Researcher: The target is a PIN domain nuclease from an Acinetobacter toxin-antitoxin system.

Target sequence: MRILIDTHILLWALHAPEKLSEKQIHALENSANQIFVSSISIAELMIKCSIGKLQIDGNLLDFVQQLGFEYLDYNAQSAMGLKDLPFIHRDPFDRMLITQANYHHCILMSNDEVIQRYDCKVF

Starting binder: MKKGLTRKEREEAAAEAWFLLIKRAIEADDEAAKERLKKRFKRMPKSRRMMLYLQGLALEYSKRIGDPEFRQRFQAVHGLRIIE

A model of the two together, with the target as the first chain:
């Protein structure tokens, strides 16, 4: 499977995997799956660091890649999808991730039940 | 390790063994051992690194190690530390 994880799933994989379901852990550990991390999720984490809500020591980008994640940059083509995406909830990061997952034909891994209301494949 | 173990049982045993190696290095405050373990981790195949890291942190959580900062020290041996 081609899986795009959301920012919470990424943070939990890095530091609190007991918050992940057994099914999510098995998918992340399965080498047959490509697990993608969005540049949007990196930006969200860096914003949290900049306002003092999170501290990350070490080389985050190198470590994420060493665990076996692959990066996806949020490109202009993905962003065009926001125009027609329903305004079901207000989180701009989640809406951008949905457009990115759709553009790249990824399954979005998230615990946010609101995401199921979008036209998006959800893990 | 006992022959005839399932894949899941082998992975759990490997994760516990890895966790214990890290725990011993942390408890001994042995910086050379921590560095050797970090290098060993980086040489592992991708799928093994993910499994040992995720399951090792879950073991720390379930065992409630008596050092409240142990989770951060476990992460640091692998090259990253996150504080919320």
């Amino acid at each position: 499977m081609r899986i795009l994880i959301d920012t919470h799933i990424l943070l939990w994989a890095l530091h609190a995997p007991e918050k992940l379901s057994e099914k999510q852990i098995h998918a992340l550990e399965n080498s047959a799956n490509q697990i993608f991390v969005s540049s949007i999720s990196i930006a969200e984490l860096m914003i949290k660091c900049s306002i003092g809500k999170l501290q990350i020591d070490g080389n985050l980008l190198d470590f994420v890649q060493q665990l076996g994640f692959e990066y996806l940059d949020y490109n202009a083509q993905s962003a065009m999808g926001l125009k027609d995406l329903p305004f079901i909830h207000r989180d701009p990061f989640d809406r951008m991730l949905i457009t990115q997952a759709n553009y790249h034909h990824c399954i979005l891994m998230s615990n946010d039940e609101v995401i199921q209301r979008y036209d998006c494949k959800v893990f | 390790m006992k022959k005839g173990l399932t894949r899941k049982e082998r992975e759990e045993a490997a994760a516990e063994a890895w966790f214990l190696l890290i725990k011993r290095a942390i408890e001994a405050d042995d910086e050379a051992a921590k560095e050797r373990l970090k290098k060993r981790f980086k040489r592992m195949p991708k799928s093994r690194r993910m499994m040992l890291y995720l399951q090792g942190l879950a073991l720390e959580y379930s065992k409630r190690i008596g050092d409240p900062e142990f989770r951060q020290r476990f992460q640091a041996v692998h090259g990253l530390r996150i504080i919320e």

Modeller: All structures and binding outcomes here are computed by a prediction model, and none is measured.

Researcher: What does S47F+R49Q do to the starting binder, our reference?

Modeller: Computed binding goes down sharply, and the model cannot place the binder reliably. In the reference's third helix, S47 rests against target S31 and R49 hydrogen-bonds to the backbone of target Q66. Crowding by phenylalanine or loss of that bond could be responsible.

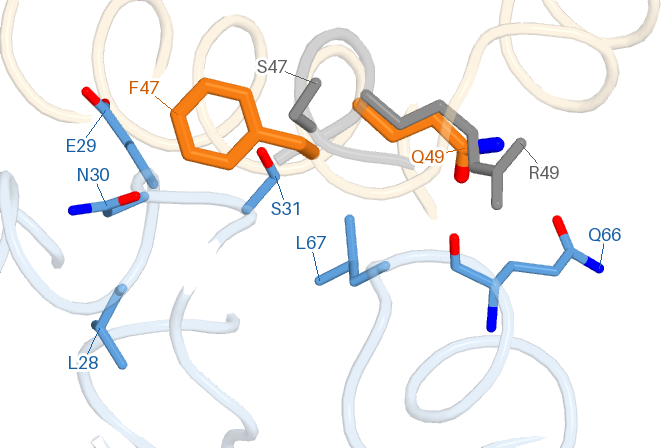
S47F+R49Q laid onto the reference pose near target S31 and Q66, with old side chains gray, new ones orange and target residues blue. Throughout, dashed lines are the polar contacts of just the one model drawn; the text follows the consensus of the predictions, so the two can differ.

Researcher: And L54R+R81N+E84N?

Modeller: Computed binding goes far down. The binder's third-helix L54 sits against target A13, P17 and L28; arginine leaves A13 and L28 for I25 and a salt bridge with E29. In the binder's tail, N81 keeps the backbone bond to target D57 but loses the salt bridge, and N84 gives up a hydrogen bond to target H15. The new charge pair seems poor compensation.

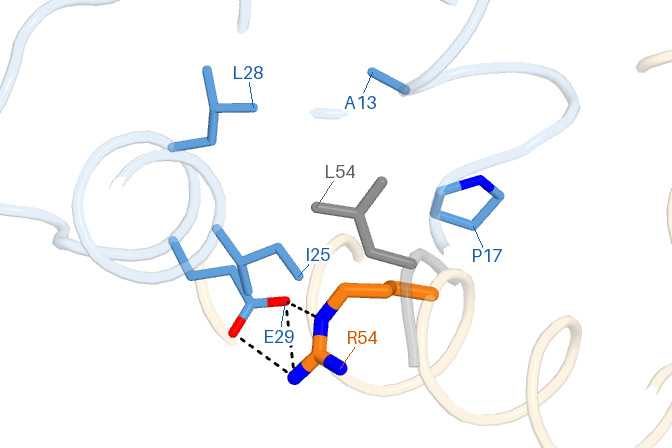
L54R beside target A13, P17, I25, L28 and E29.

Researcher: What about Q55N+R71H?

Modeller: It sends computed binding steeply down. Binder N55, in the third helix, preserves the hydrogen bond to target E29, so suspicion falls on the fourth helix. There R71 bonds to the backbone of target H15 and pairs with E18, whereas the shorter, mostly neutral histidine hardly reaches either.

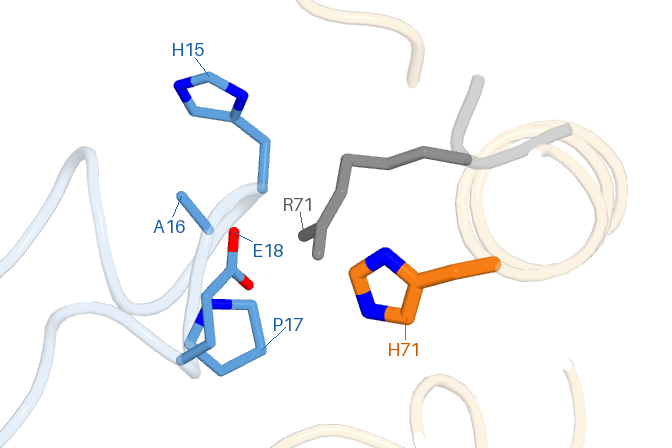
R71H near target H15, P17 and E18.

Researcher: How does L80P+I83Y fare?

Modeller: Computed binding goes down heavily, leaving no dependable pose. In the reference, loop residue L80 lies against target I56, G58, L60 and F63, while I83 pairs its backbone with target Q55. Proline might distort the approach to this short strand, though tyrosine could also contribute.

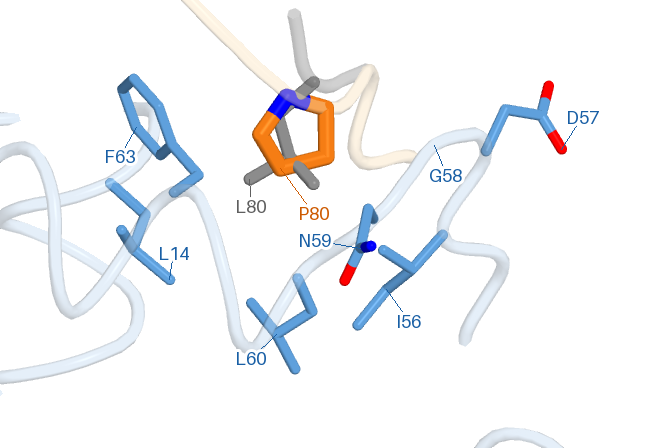
L80P near target I56, G58, L60 and F63.

Researcher: And K46I+L80Y?

Modeller: Again computed binding goes far down, with the placement uncertain. Isoleucine replaces a flexible third-helix lysine that touches target G68, and tyrosine may be too large for leucine's site by target F63.

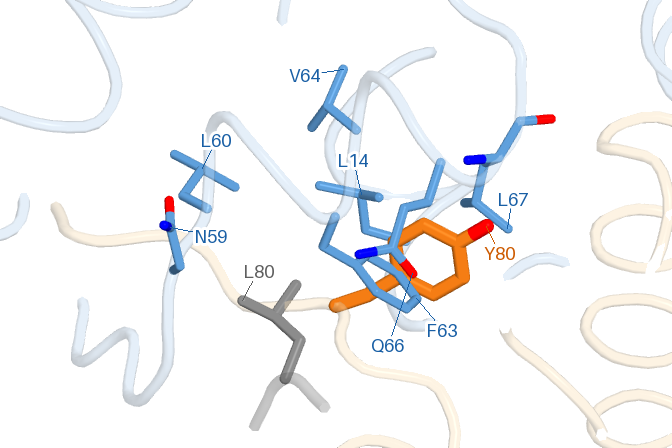
L80Y laid onto the reference pose near target L14, L60 and F63.

Researcher: What happens with K8R+L54M+Q55R?

Modeller: Computed binding goes up, and this mutant becomes the reference. Binder M54 keeps leucine's contacts with target A13, P17 and L28 and also reaches E29, while R55 turns a hydrogen bond with E29 into a salt bridge. Binder Q75 gains a bond to the backbone of target L14. First-helix R8 loses lysine's salt bridge to target E22, so the other edits are likelier contributors, plausibly by pairing a charge while keeping the nonpolar patch covered.

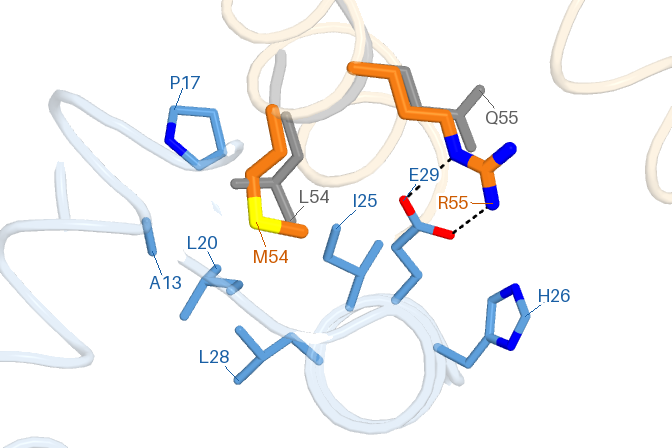
L54M+Q55R beside target A13, P17, L28 and E29.

Researcher: What about E11K+Y61N+L80S?

Modeller: Computed binding goes down. First-helix K11 replaces a repulsion from target E29 with a salt bridge, and third-helix N61 adds hydrogen bonds to target H15 and E18, where tyrosine only rested on E18. However, binder R71 loses its bonds to those same residues. S80 bonds to the backbone of target D57 but keeps only F63 of leucine's partners. The losses apparently outweigh the gains.

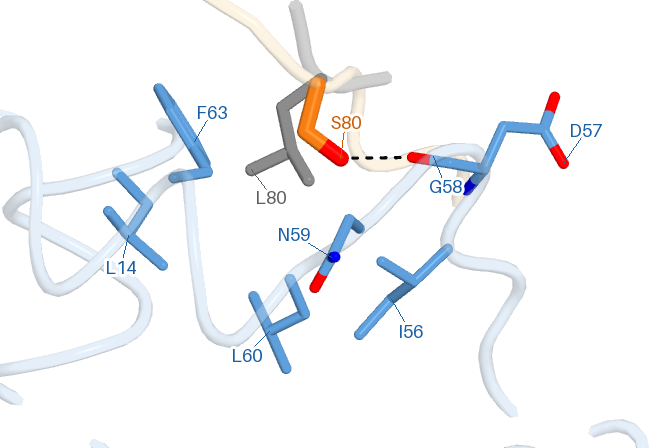
L80S near target I56, D57, L60 and F63.

Researcher: And R49F+M50A?

Modeller: Computed binding goes down drastically, and no convincing pose emerges. Phenylalanine cannot make arginine's side-chain bond to target Q66. Alanine probably leaves a gap where the third helix's M50 covers target E29, L67 and F69.

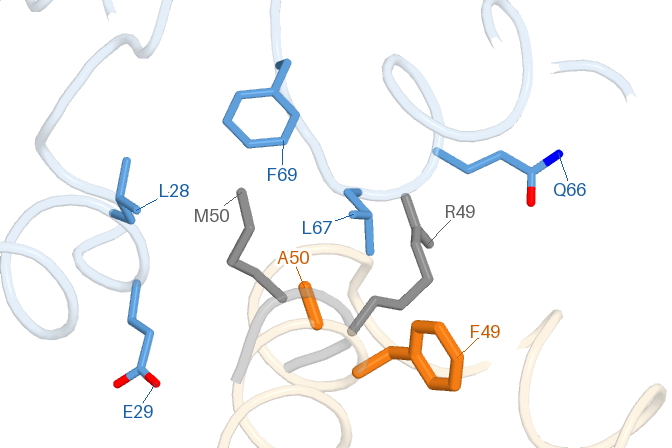
R49F+M50A laid onto the reference pose near target E29, Q66, L67 and F69.

Researcher: What does S47L+I82L do?

Modeller: Computed binding goes far down here too, without a trustworthy pose. The binder's strand residue I82 normally nestles against target L11, L14 and H15, and leucine branches differently. But both mutants that enlarge S47 lose their pose, which suggests limited room near target S31.

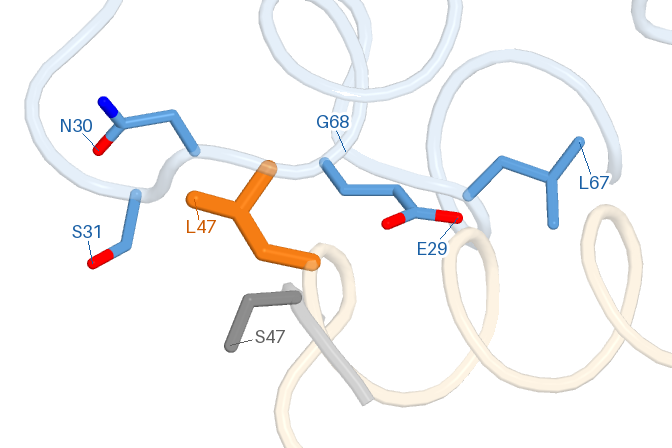
S47L laid onto the reference pose near target E29, N30 and S31.

Researcher: How about K42L+Y61N+H78L?

Modeller: Computed binding holds about level, so the reference stays. Second-helix L42 still touches target Q66 and N61 still touches E18, while fourth-helix L78 only grazes the F63 that histidine leans on. These positions look tolerant, and Y61N alone probably does not explain the earlier decline.

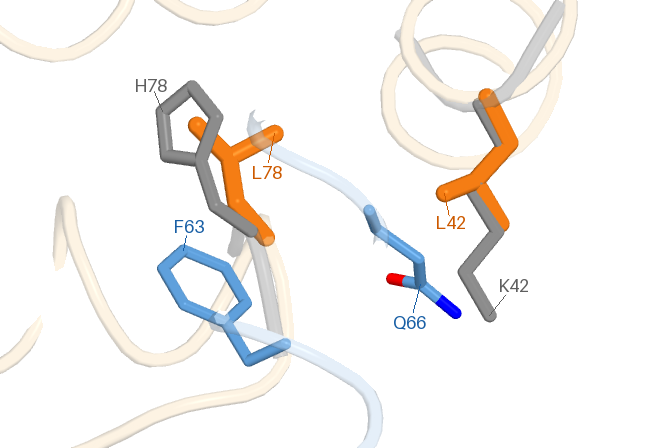
K42L+H78L beside target F63 and Q66.

Researcher: And M51A+L80A+E84M?

Modeller: There is little change in computed binding, and the edits are not kept. Third-helix A51 still meets target E29, and the terminal M84 adds target L54 to its contact with H15. A80 retains only F63, so leucine's wider contacts appear dispensable, at least alongside these edits.

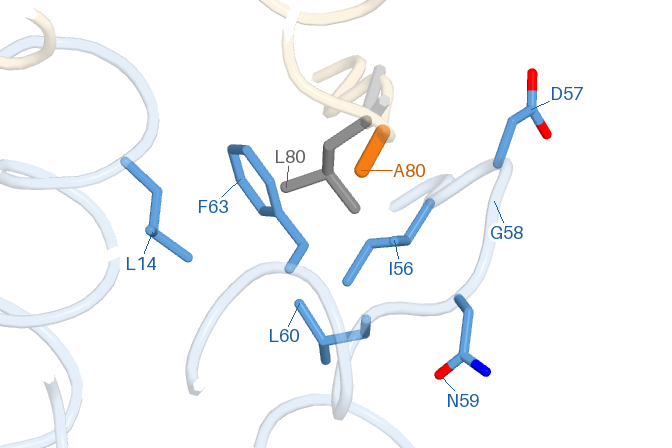
L80A near target I56, G58, L60 and F63.

Researcher: What comes of M50L+A58S?

Modeller: Computed binding goes up, making this the new reference. Binder L50 keeps target L67 and F69 and trades the charged E29 for nonpolar L28, a more natural partner for leucine. That is the likelier cause, since third-helix position 58 scarcely meets target P17 and E18 before or after, but the edits are not separated.

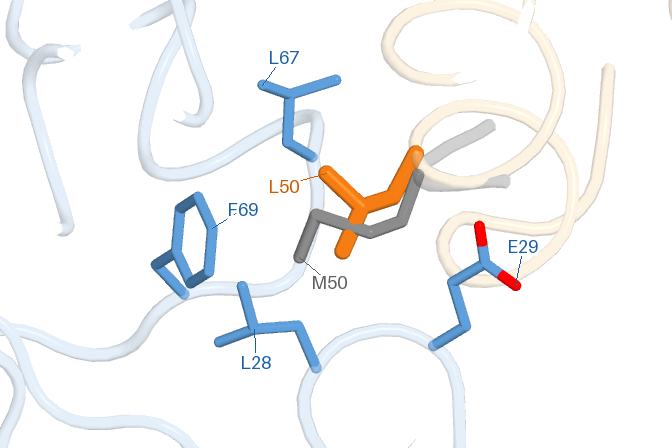
M50L among target L28, E29, L67 and F69.

Researcher: And K46R+Y53K?

Modeller: Computed binding goes down severely, with no reliable placement. In the reference's third helix, Y53 lies against target L14, F63 and L67 and bonds to the L14 backbone. Lysine would put a charge in that greasy site. Arginine beside target G68 may also matter, as both mutants replacing K46 lose their pose.

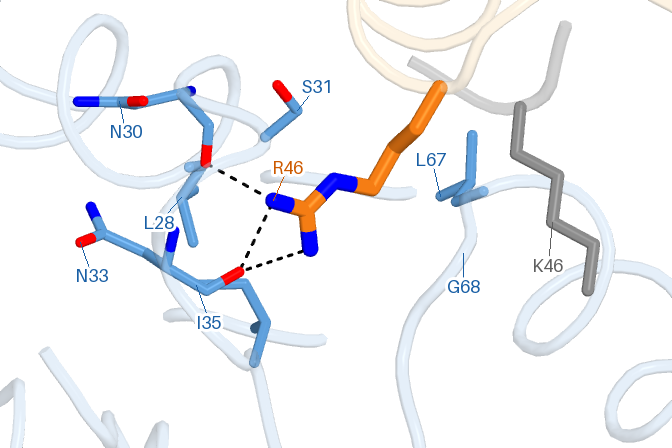
K46R laid onto the reference pose near target S31, L67 and G68.

Researcher: What about L57M+R71N+H78A?

Modeller: This takes computed binding a long way down. Third-helix M57 keeps target H15 and P17, and A78 keeps F63, but N71 loses arginine's hold on H15 and E18. Binder R55 and Q75 also lose their polar bonds. As with histidine, position 71 seems to miss arginine's reach and charge.

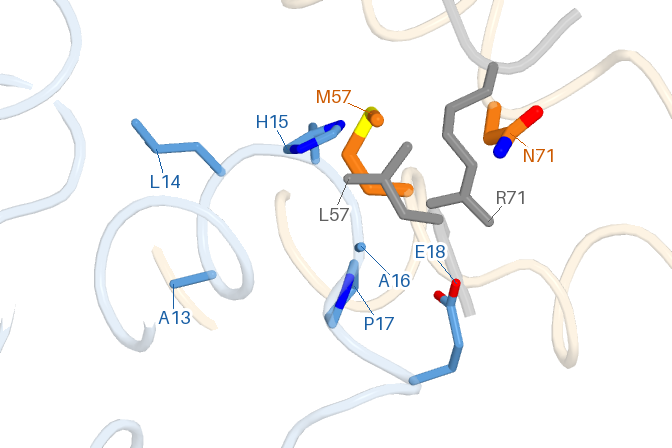
L57M+R71N near target H15, P17 and E18.

Researcher: How does R55W+I82Y turn out?

Modeller: Computed binding goes down sharply. Tryptophan hydrogen-bonds to target E29 but forfeits the salt bridge. Y82 leaves target L11, L14 and H15 for target Q55 and the D57 backbone, and binder L80 loses I56, G58 and L60. The ring may be too bulky for isoleucine's site, displacing the tail.

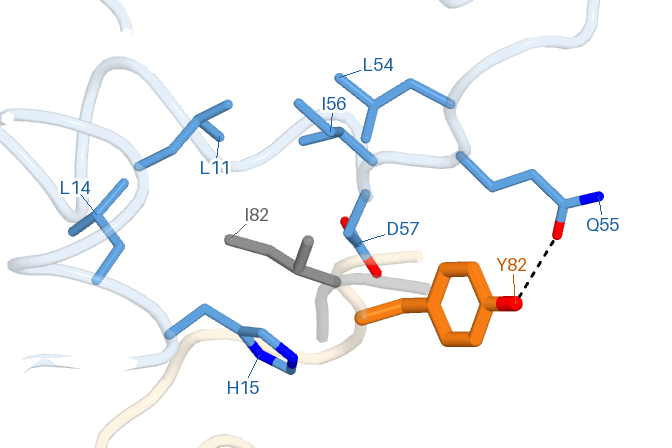
I82Y near target L11, L14, H15, Q55 and D57.

Researcher: And K2L+R43S+I82V?

Modeller: Computed binding is essentially unchanged, and the reference stands. Binder positions 2, near the N-terminus, and 43, in the second helix, make no lasting target contact either way. V82 keeps only target H15, and binder Q75 loses its hydrogen bonds. The contacts do not explain why this costs so little.

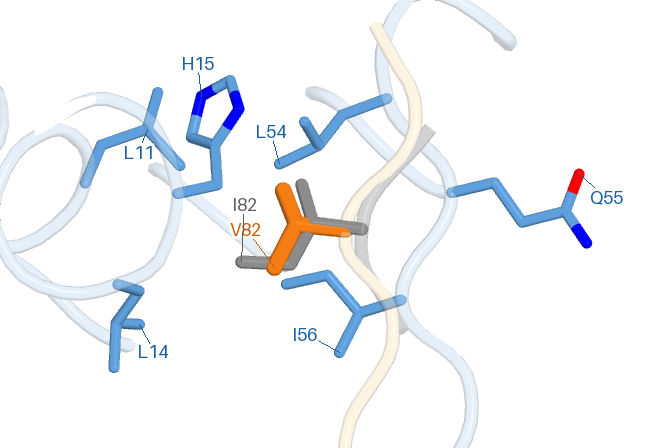
I82V near target L11, L14 and H15.

Researcher: What does M51P+M54L+R55K do?

Modeller: Computed binding goes down. Binder P51 still touches target E29 and K55 keeps the salt bridge, but L54 lacks methionine's contact with target L28, and binder Q75 loses its bond to H15. Proline may also strain the third helix, since it cannot donate a backbone hydrogen bond.

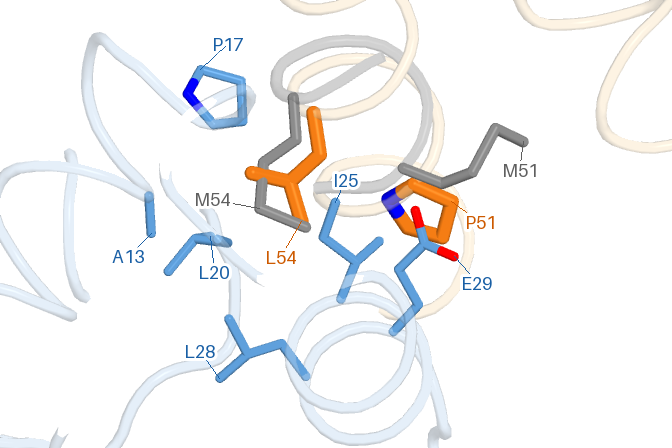
M51P+M54L near target A13, P17, L28 and E29.

Researcher: Which design is best overall?

Modeller: The one carrying K8R+L54M+Q55R and M50L+A58S. Its computed binding is far above the starting binder's, and its interface is predicted with confidence.

Final binder: MKKGLTRREREEAAAEAWFLLIKRAIEADDEAAKERLKKRFKRMPKSRRLMLYMRGLSLEYSKRIGDPEFRQRFQAVHGLRIIE

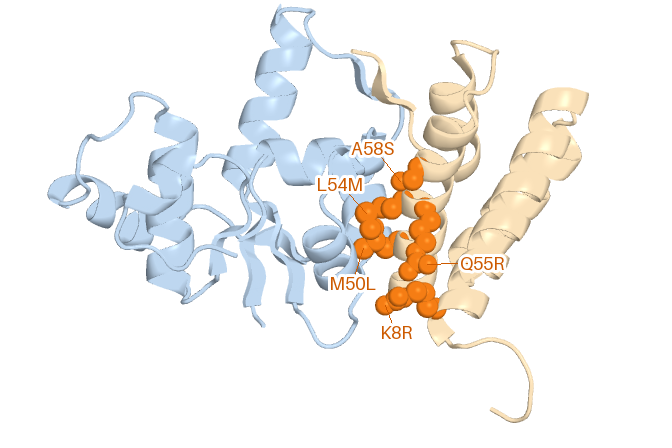
The final complex, with the target pale blue, the binder pale orange and side chains that differ from the start as orange spheres.

Researcher: What does this target want from a binder?

Modeller: The predictions favor a helix that covers its nonpolar surface: binder L50 on target L28, L67 and F69, Y53 on L14, F63 and L67, and M54 on A13, P17 and L28. Around these they favor arginines, with binder R55 pairing with target E29, R71 with E18 and the H15 backbone, and R49 reaching the Q66 backbone. The binder's tail should pair its backbone with target Q55 and D57, with a compact branched residue such as isoleucine or valine at 82.

They also favor keeping K46 and a small residue at 47, and avoiding charge at 53 or 54, alanine at 50, shorter side chains at 71, aromatic bulk at 80 or 82, and proline at 51 or 80. Because the edits come in groups, each of these preferences remains an inference.